# Reading the interface between a minibinder and a monooxygenase

The surface covered by this binder runs from the edge of a strand, across a neighbouring helix, and onto nearby loops. It belongs to a monooxygenase from an unclassified Amycolatopsis, and the sequence shown may be one domain of that protein. The binder has 66 residues, with an N-terminal loop and two helices facing the target.

Target sequence: MAQATWFDRPLSQAEADAARFGGRERIRPAVRGLDGVGGFYVLTAEDRSSLILGFTESIEAMEAVQKTIMATELLPGEDPALLPGPDRIDVHRVLHTSLPSLGLVGERR

Starting binder sequence: SNTYRPPKKSAHVSYVMARRNKRFLKEEPDADPEAIKQAKAELKDAEKNIKEFEKGYKELLDQVRN

Modelled complex:
């Protein structure tokens, strides 16, 4: 399963830094122990909008990831004004995968 | 078909902050009763927004399942 989480407005540097911190320090540790969790990619477009591609083995695992994220507490120093919500969420079945070792970093959401 | 458009305001972030604010005010010895009442109302609104997000997300997953 794949989830695309779209941020259509370009993030400021402060917003991008806050998202990186929250992904690395709050979200990734919270979901690490869940079964069927794959990796993720953070993508940016030419207009500096962004897209997070997250992967799970099943719809159930994807729902569990979302519920787990929603149950987290913000860390000390996280500023809610810098954490905008997504504009849209798409979910698709993955028919095929081919992900050679490209050195791409999918360490956060 | 496979798209959900949540409110632009992060429902999760707003809920966490409203819950923290209510807890902080209830623990203050001389907290203004009107401020506590407002914090409770804001938390109730944030809880509603969380439920709306969860419903929309579950509907999206149900569409993908079919």
């Amino acid at each position: 399963m794949a989830q695309a989480t779209w941020f259509d407005r370009p993030l400021s540097q402060a917003e991008a830094d806050a998202a990186r911190f929250g992904g690395r320090e709050r979200i990734r540790p919270a979901v690490r122990g869940l079964d069927g969790v794959g990796g993720f990619y953070v993508l940016t477009a030419e207009d500096r909008s962004s897209l997070i591609l997250g992967f799970t083995e099943s719809i159930e695992a994807m729902e569990a990831v979302q519920k787990t994220i929603m149950a987290t507490e913000l860390l000390p120093g996280e500023d809610p004004a810098l954490l905008p919500g997504p504009d849209r969420i798409d979910v698709h079945r993955v028919l095929h995968t081919s992900l050679p070792s490209l050195g791409l970093v999918g360490e956060r959401r | 078909s496979n798209t959900y458009r949540p409110p632009k305001k992060s429902a999760h972030v707003s809920y966490v902050m409203a819950r923290r604010n209510k807890r902080f005010l209830k623990e203050e010895p001389d907290a203004d009763p009107e401020a506590i009442k407002q914090a409770k109302a804001e938390l109730k609104d944030a809880e509603k927004n969380i439920k709306e997000f969860e419903k929309g997300y579950k509907e999206l997953l149900d569409q993908v399942r079919n």

All structures here, and all gains, losses and neutral effects, are computed rather than measured. Each variant is built on and compared with the best design so far, called the template. Every change is in the binder.

## L60R and R65F

In the second helix, binder L60 packs against the target's I89 and V91. Binder R65 rests on target I59, forms a salt bridge with E60 and makes a backbone hydrogen bond to R93. What follows from L60R and R65F together?

Result: The variant is predicted to bind far worse, and no reliable bound arrangement emerges. Placing a charge against hydrophobic residues and removing a salt bridge could each be costly, but their effects cannot be separated.

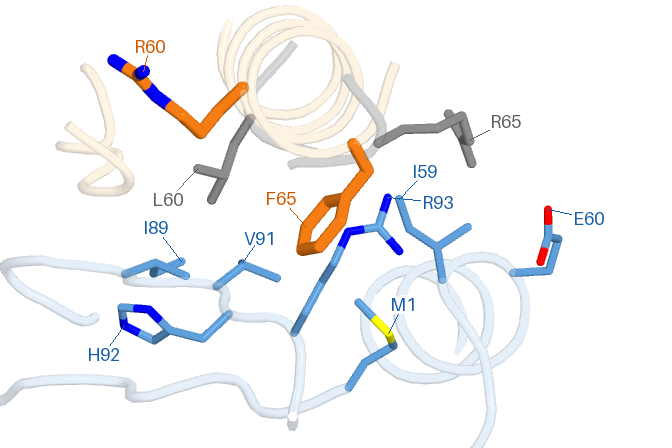
L60R and R65F near target I59, E60, I89, V91 and R93, with old side chains in gray, new ones in orange and target residues in blue. Each close-up shows one of several predicted models, with close polar atoms joined by dashes; the description keeps to bonds found in a majority of the models.

## Y4F and K58R

Binder Y4, in the N-terminal loop, hydrogen-bonds backbone to backbone with the target's I89. K58, in the second helix, only grazes target E63. How does a variant with Y4F and K58R compare?

Result: It is predicted to bind better and becomes the template. F4 keeps the backbone bond and also packs against I89, while R58 still just brushes E63. Elsewhere, binder A11 and Y15 gain contact with target M70, and V13 loses contact with L74 and L83. A ring without a hydroxyl may suit the isoleucine better, though neither change is tested alone.

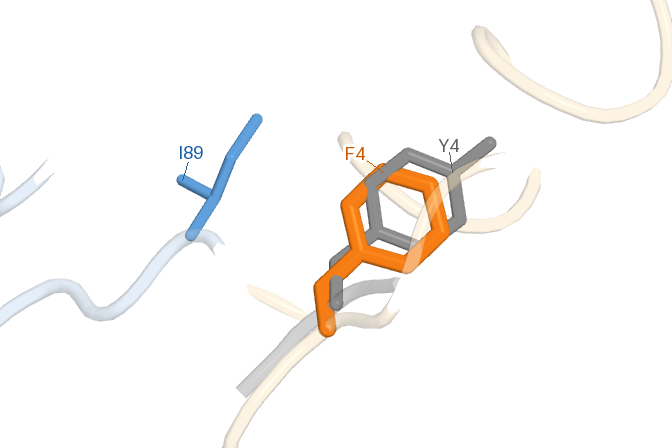
Y4F beside target I89.

## Y57R

Binder Y57, in the second helix, hydrogen-bonds to the target's Q3 and lies against Q3 and Q66. Can arginine do the same job?

Result: The change is predicted to be severely damaging, leaving the binder without a dependable placement. Arginine can donate hydrogen bonds, but its flexible, charged chain is probably a poor substitute for a flat ring against these glutamines.

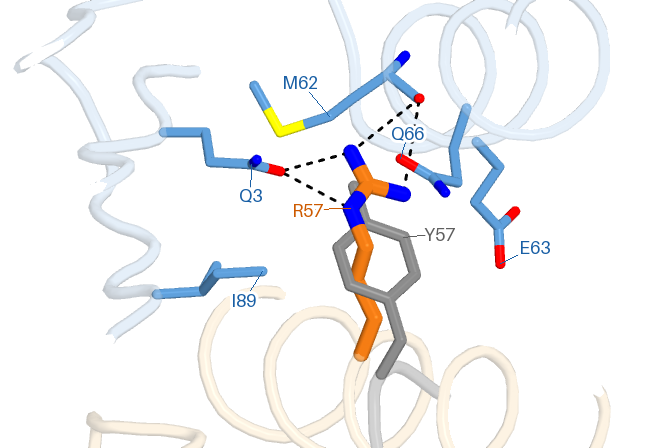
Y57R with target Q3, M62, E63, Q66 and I89.

## R5K and F53L

Binder R5 lies against the target's R88 despite their like charges. F53, in the second helix, packs against target Q66, M70 and I89. What do R5K and F53L do in combination?

Result: This variant is predicted to bind much worse. K5 merely skims target D87, and L53 hardly reaches Q66 and M70 and no longer meets I89. The smaller side chain at 53 plausibly leaves a gap between the target's helix and strand, although R5K may share the blame.

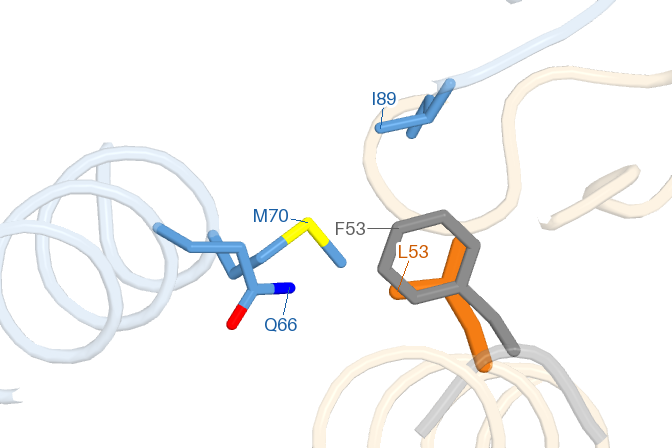
F53L with target Q66, M70 and I89.

## P6L

Binder P6, in the N-terminal loop, rests on the target's P86. How does leucine fare here?

Result: P6L is predicted to be highly damaging. L6 still touches P86, reaches target I89 and adds a backbone hydrogen bond with D87, but binder A11 and Y15 lose their packing on M70. Proline restricts the backbone, so its value may lie in shaping the loop, something added contacts need not replace.

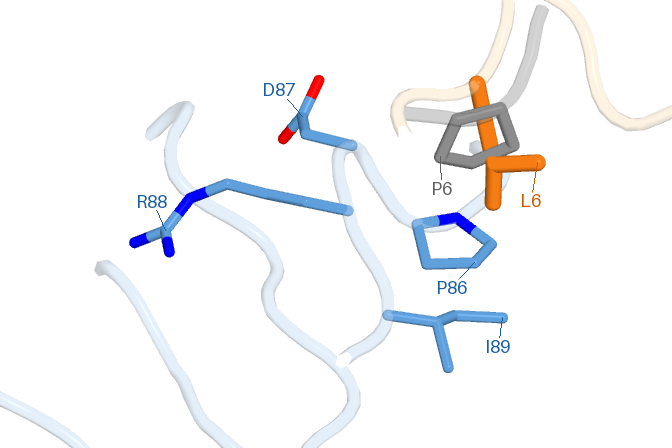
P6L with target P86, D87, R88 and I89.

## R5W

The template's R5 packs against the target's R88, bringing positive charges together. What happens with an uncharged tryptophan in its place?

Result: The variant is predicted to bind far worse. W5 packs against R88 without the charge repulsion, yet binder A11 and Y15 come away from target M70. The bulky ring may disturb how the loop and first helix sit, but the local contacts offer no clear explanation.

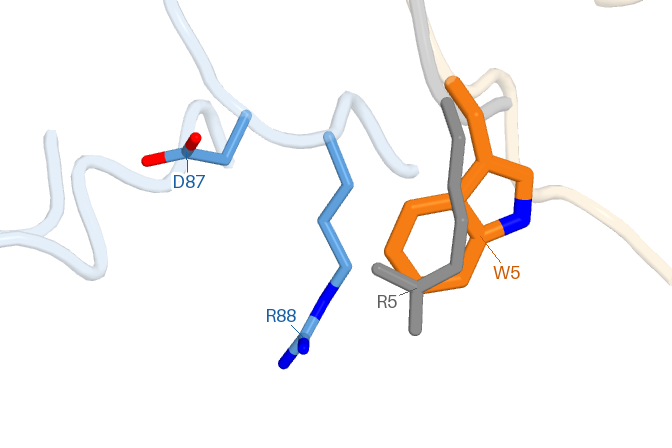
R5W with target D87 and R88.

## V13N

Binder V13, in the first helix, packs against P80 in a target loop. What is the effect of polar asparagine?

Result: V13N is predicted to bind worse. N13 stays against P80 and hydrogen-bonds to the backbone of target P80 and L83. Those bonds may not repay the cost of stripping water from an amide, and asparagine is also a poor helix former.

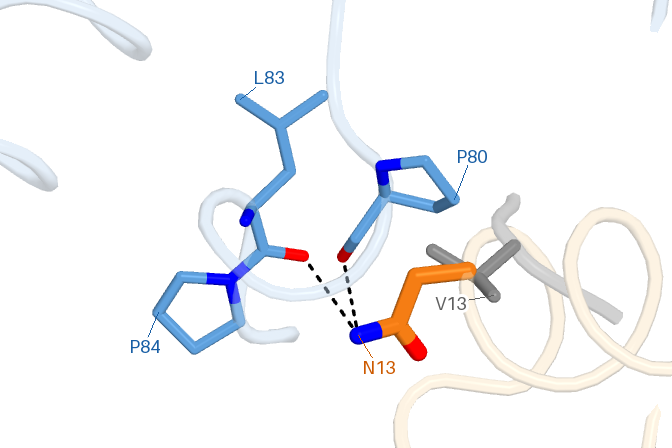
V13N with target P80, L83 and P84.

## F4Y and F53V

Binder F4 packs against the target's I89 and shares a backbone hydrogen bond with it, while F53 touches target Q66, M70 and I89. Where do F4Y and F53V leave the design?

Result: Together they are predicted to be very damaging. Y4 retains only the backbone bond, and V53 scarcely reaches M70, so both positions stop packing on I89. Both variants that shrink F53 fare badly, which suggests a need for its large ring, though each carries a second change.

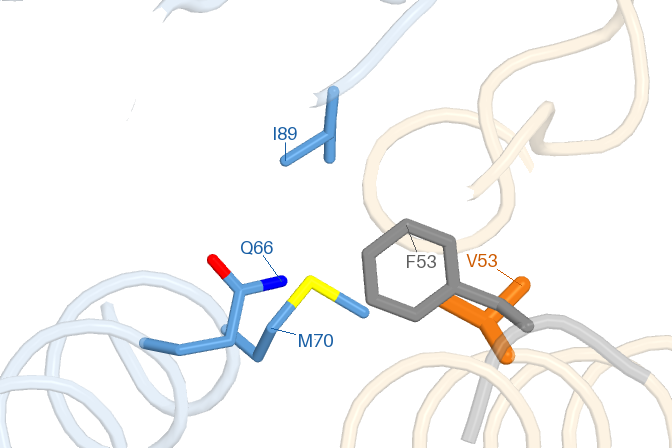
F53V with target Q66, M70 and I89.

## N66L

N66 is the binder's C-terminal residue and has no lasting contact with the target. Does changing it to leucine matter?

Result: The variant is predicted to bind much worse. L66 makes no lasting contact either. Far away, binder A11 and Y15 lose their hold on target M70, but that shift recurs with many unrelated changes and does not explain this outcome.

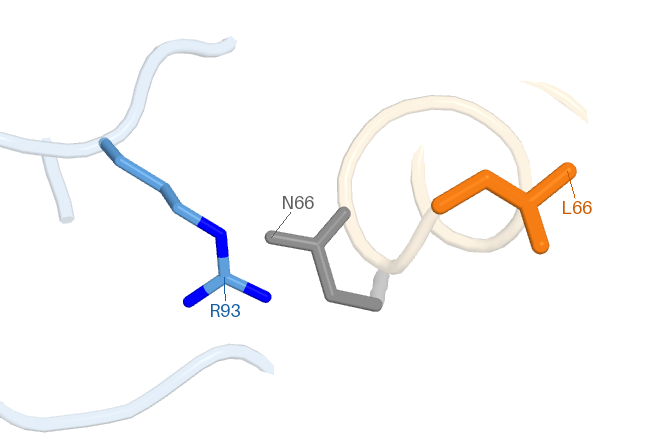
N66L near target R93.

## S10R

Binder S10, just before the first helix, lightly touches the target's L83, P84 and G85. What does a long, charged arginine do here?

Result: A large effect is predicted, and it is damaging. R10 only brushes target P80, A81, L83 and G85. Binder K9 gains a salt bridge with target D87, but T3 loses its packing on R88 and P6 on P86. Accommodating the larger residue may pull the binder's loop out of position.

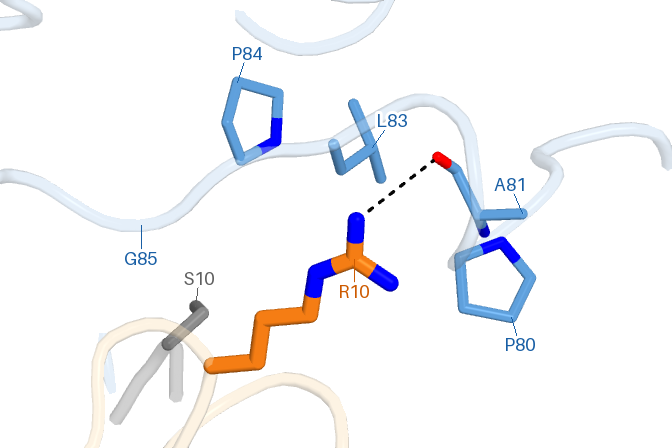
S10R with target P80, A81, L83, P84 and G85.

## A11M

Binder A11, early in the first helix, sits against the target's M70. How does the longer methionine compare?

Result: With A11M, the design is predicted to bind far worse. M11 still packs against M70, and binder K9 gains bonds to target G85 and D87. However, T3 and P6 lose their packing on target R88 and P86, as they do with S10R. There may be little room for bulk where the loop enters the helix.

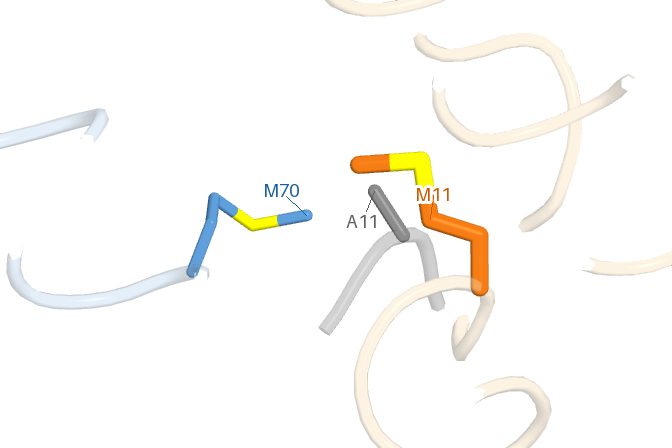
A11M beside target M70.

## R20K

In the template, R20 of the first helix makes only glancing contact with the target's L74 and P80. Is lysine, with the same charge, interchangeable with it?

Result: The change is predicted to be strongly damaging. K20 has no persistent target contact, and neighbouring binder R19 loses its hydrogen bond to the backbone of target M70. Arginine may help seat this part of the helix, although its own faint contacts hardly account for so large an effect.

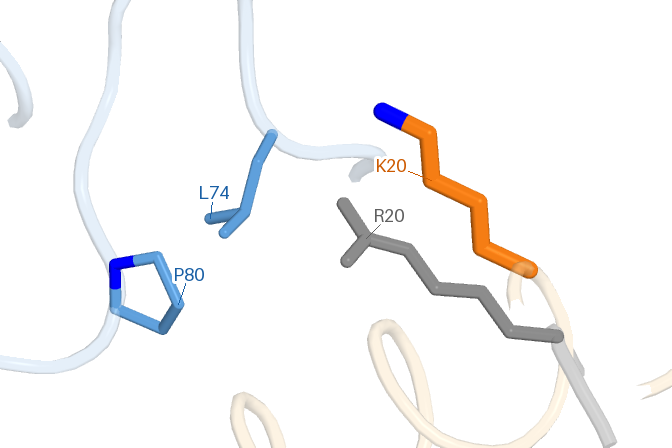
R20K with target L74 and P80.

## R19E

Binder R19, in the first helix, forms a salt bridge with the target's E73, hydrogen-bonds to the backbone of M70 and T72, and packs against A71 and E73. What does reversing its charge do?

Result: R19E is predicted to bind far worse, and E19 holds no steady contact with the target. Glutamate cannot donate hydrogen bonds to the backbone carbonyls at the end of the target's helix, and it is probably repelled by E73.

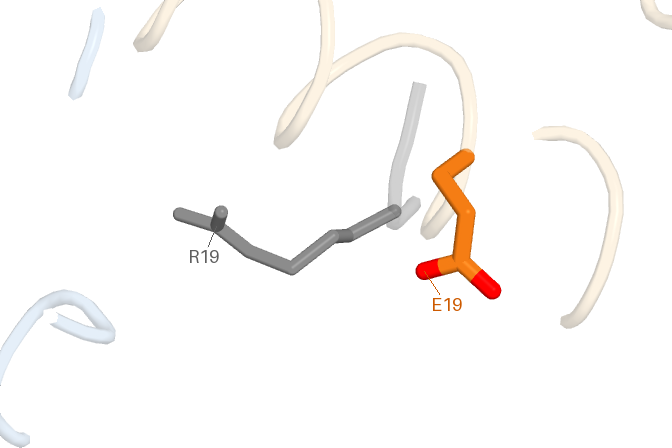
R19E, with the old binder superimposed on the new pose and no target residue near enough to draw.

## N21L

Binder N21 lies in the first helix and makes no regular contact with the target. What comes of putting leucine there?

Result: N21L is predicted to be advantageous, and it joins the template. L21 also stays clear of the target, while binder R19 gains a hydrogen bond to the backbone of target A71 and loses its packing on E73. Leucine favors helices more than asparagine does, so the benefit may come from steadying the helix that carries R19.

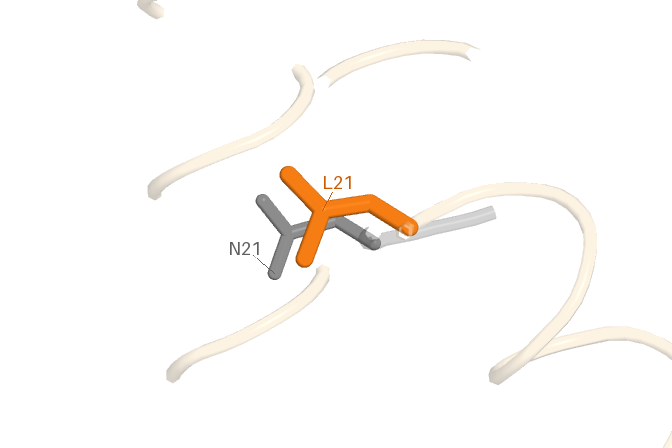
N21L, with no target residue close enough to be drawn.

## P6E

Binder P6 still rests on the target's P86 in the new template. How does a negatively charged glutamate fare in this loop?

Result: The variant is predicted to bind much worse. E6 only skims target G85 and P86, while binder F53 loses its packing on target I89, and Y57 its packing on Q3. Since a hydrophobic and a charged replacement both do poorly, proline's rigid shape is probably what counts.

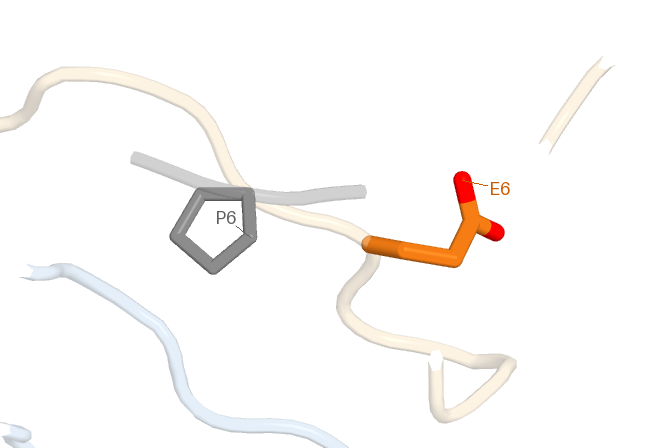
P6E, with the old binder overlaid on the new pose and no target residue within drawing range.

## H12Y

Binder H12, in the first helix, packs against the target's M70 and hydrogen-bonds to the side chain and backbone of T72. What does tyrosine make of this position?

Result: The H12Y variant is predicted to bind better and takes over as the template. Y12 keeps hydrogen bonds to T72, adds one to target R26, and packs against R26, I69, M70, T72, L74 and L83. The larger ring appears to fill a mostly hydrophobic hollow while its hydroxyl finds polar partners. That seems to outweigh the loss of binder A11's contact with M70 and R19's bond to A71.

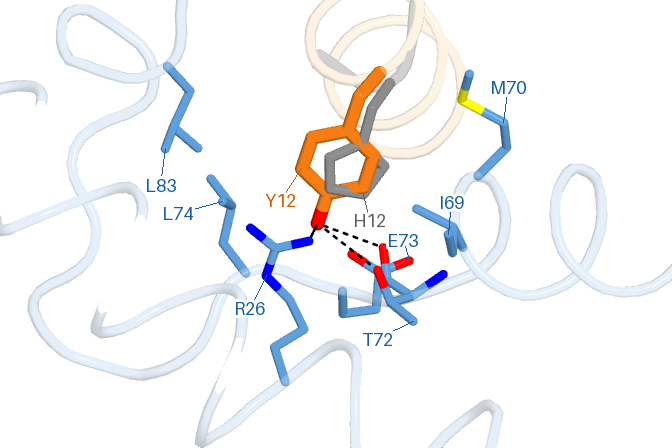
H12Y with target R26, I69, M70, T72, L74 and L83.

## E28F

Binder E28 sits in the loop after the first helix, without stable contact with the target. What is the effect of exchanging its charge for a phenylalanine ring?

Result: E28F is predicted to be tolerated, with about the same outcome as the template, and is not carried forward. F28 finds no partner on the target, which probably explains the lack of effect.

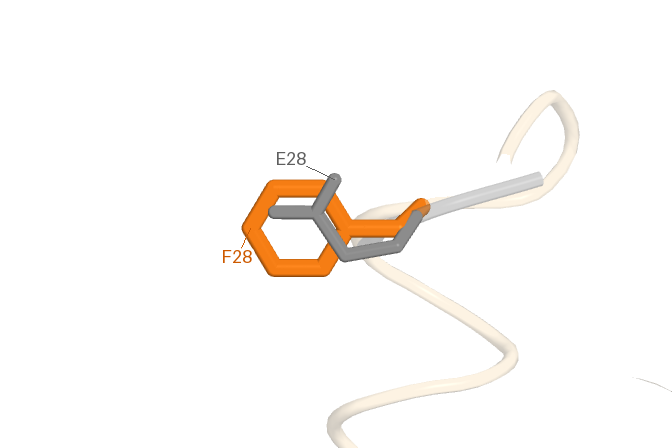
E28F, with no target residue near enough to show.

## K51A

Binder K51, in the second helix, has no sustained contact with the target. What happens when it is trimmed to alanine?

Result: The variant is predicted to bind about as well as the template, which stays unchanged. A51 is likewise out of contact, and both residues suit a helix, so there is probably little to gain or lose.

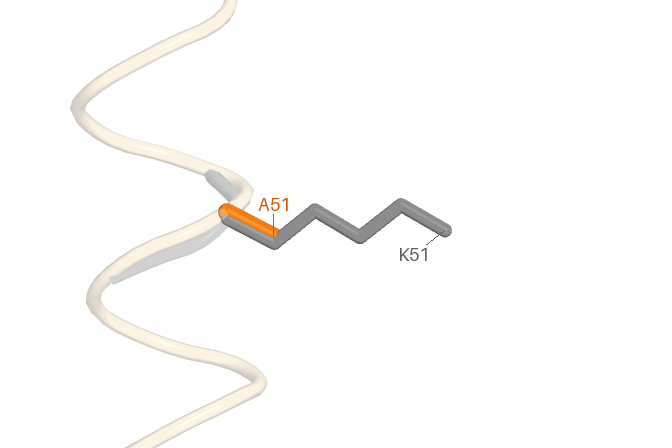
K51A, with no target residue close enough to appear.

## R5M

Binder R5 continues to lie against the like-charged R88 of the target. How does an uncharged, flexible methionine compare?

Result: R5M is predicted to be tolerated but brings no real gain, so the template keeps R5. M5 just grazes target D87 and R88. Relief from repulsion may offset the lost packing. Alongside R5W, made on an earlier template, this hints that side-chain shape matters more here than charge.

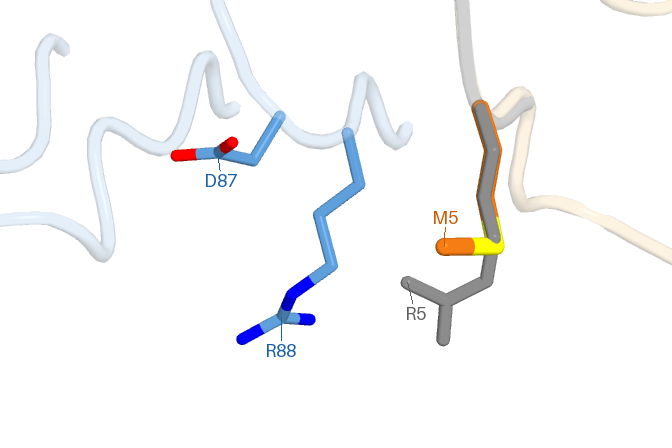
R5M with target D87 and R88.

## The best design

The best design carries Y4F, H12Y, N21L and K58R. It is predicted to bind far better than the starting binder, and its interface is modelled with confidence.

Final binder sequence: SNTFRPPKKSAYVSYVMARRLKRFLKEEPDADPEAIKQAKAELKDAEKNIKEFEKGYRELLDQVRN

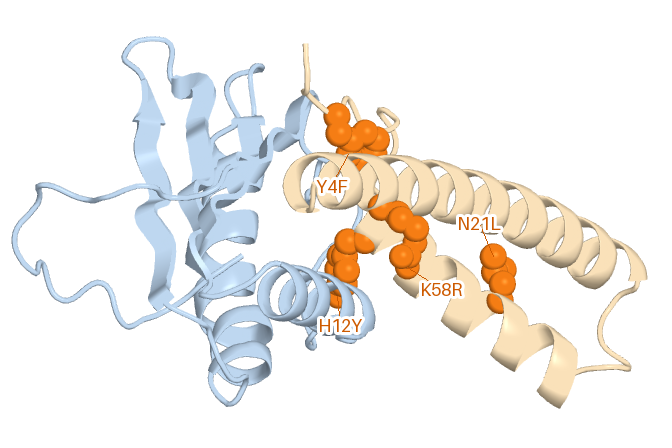
The whole final complex, with the target in pale blue, the binder in pale orange and side chains that differ from the start as orange spheres.

## What this target wants from a binder

Along the target's strand, the predictions favor a binder loop that pairs its backbone with I89, places a hydrophobic ring such as F4 against it, and keeps a rigid P6 on target P86.

In the binder's first helix, they favor tyrosine at 12 to fill the hollow around target I69, M70, L74 and L83 while bonding to R26 and T72. They also favor a small hydrophobic residue at 13 against target P80, and arginine at 19 for E73 and the nearby backbone. Behind these contacts, arginine at 20 and leucine at 21 are preferred, perhaps for indirect reasons.

In the second helix, the modelled interface relies on aromatic F53 and Y57 around target Q66, on hydrophobic L60, L61 and V64 across target I59, I89 and V91, and on R65 paired with target E60. The evidence for F53, L60 and R65 comes from combined changes, and that for L61 and V64 from contacts alone.

The predictions argue against extra bulk at binder positions 5, 10 and 11, replacing P6, a polar amide at 13, a negative charge at 19 and arginine at 57. Positions 28 and 51 accept the changes tried, but N66L shows that a residue without target contacts is not always free to vary.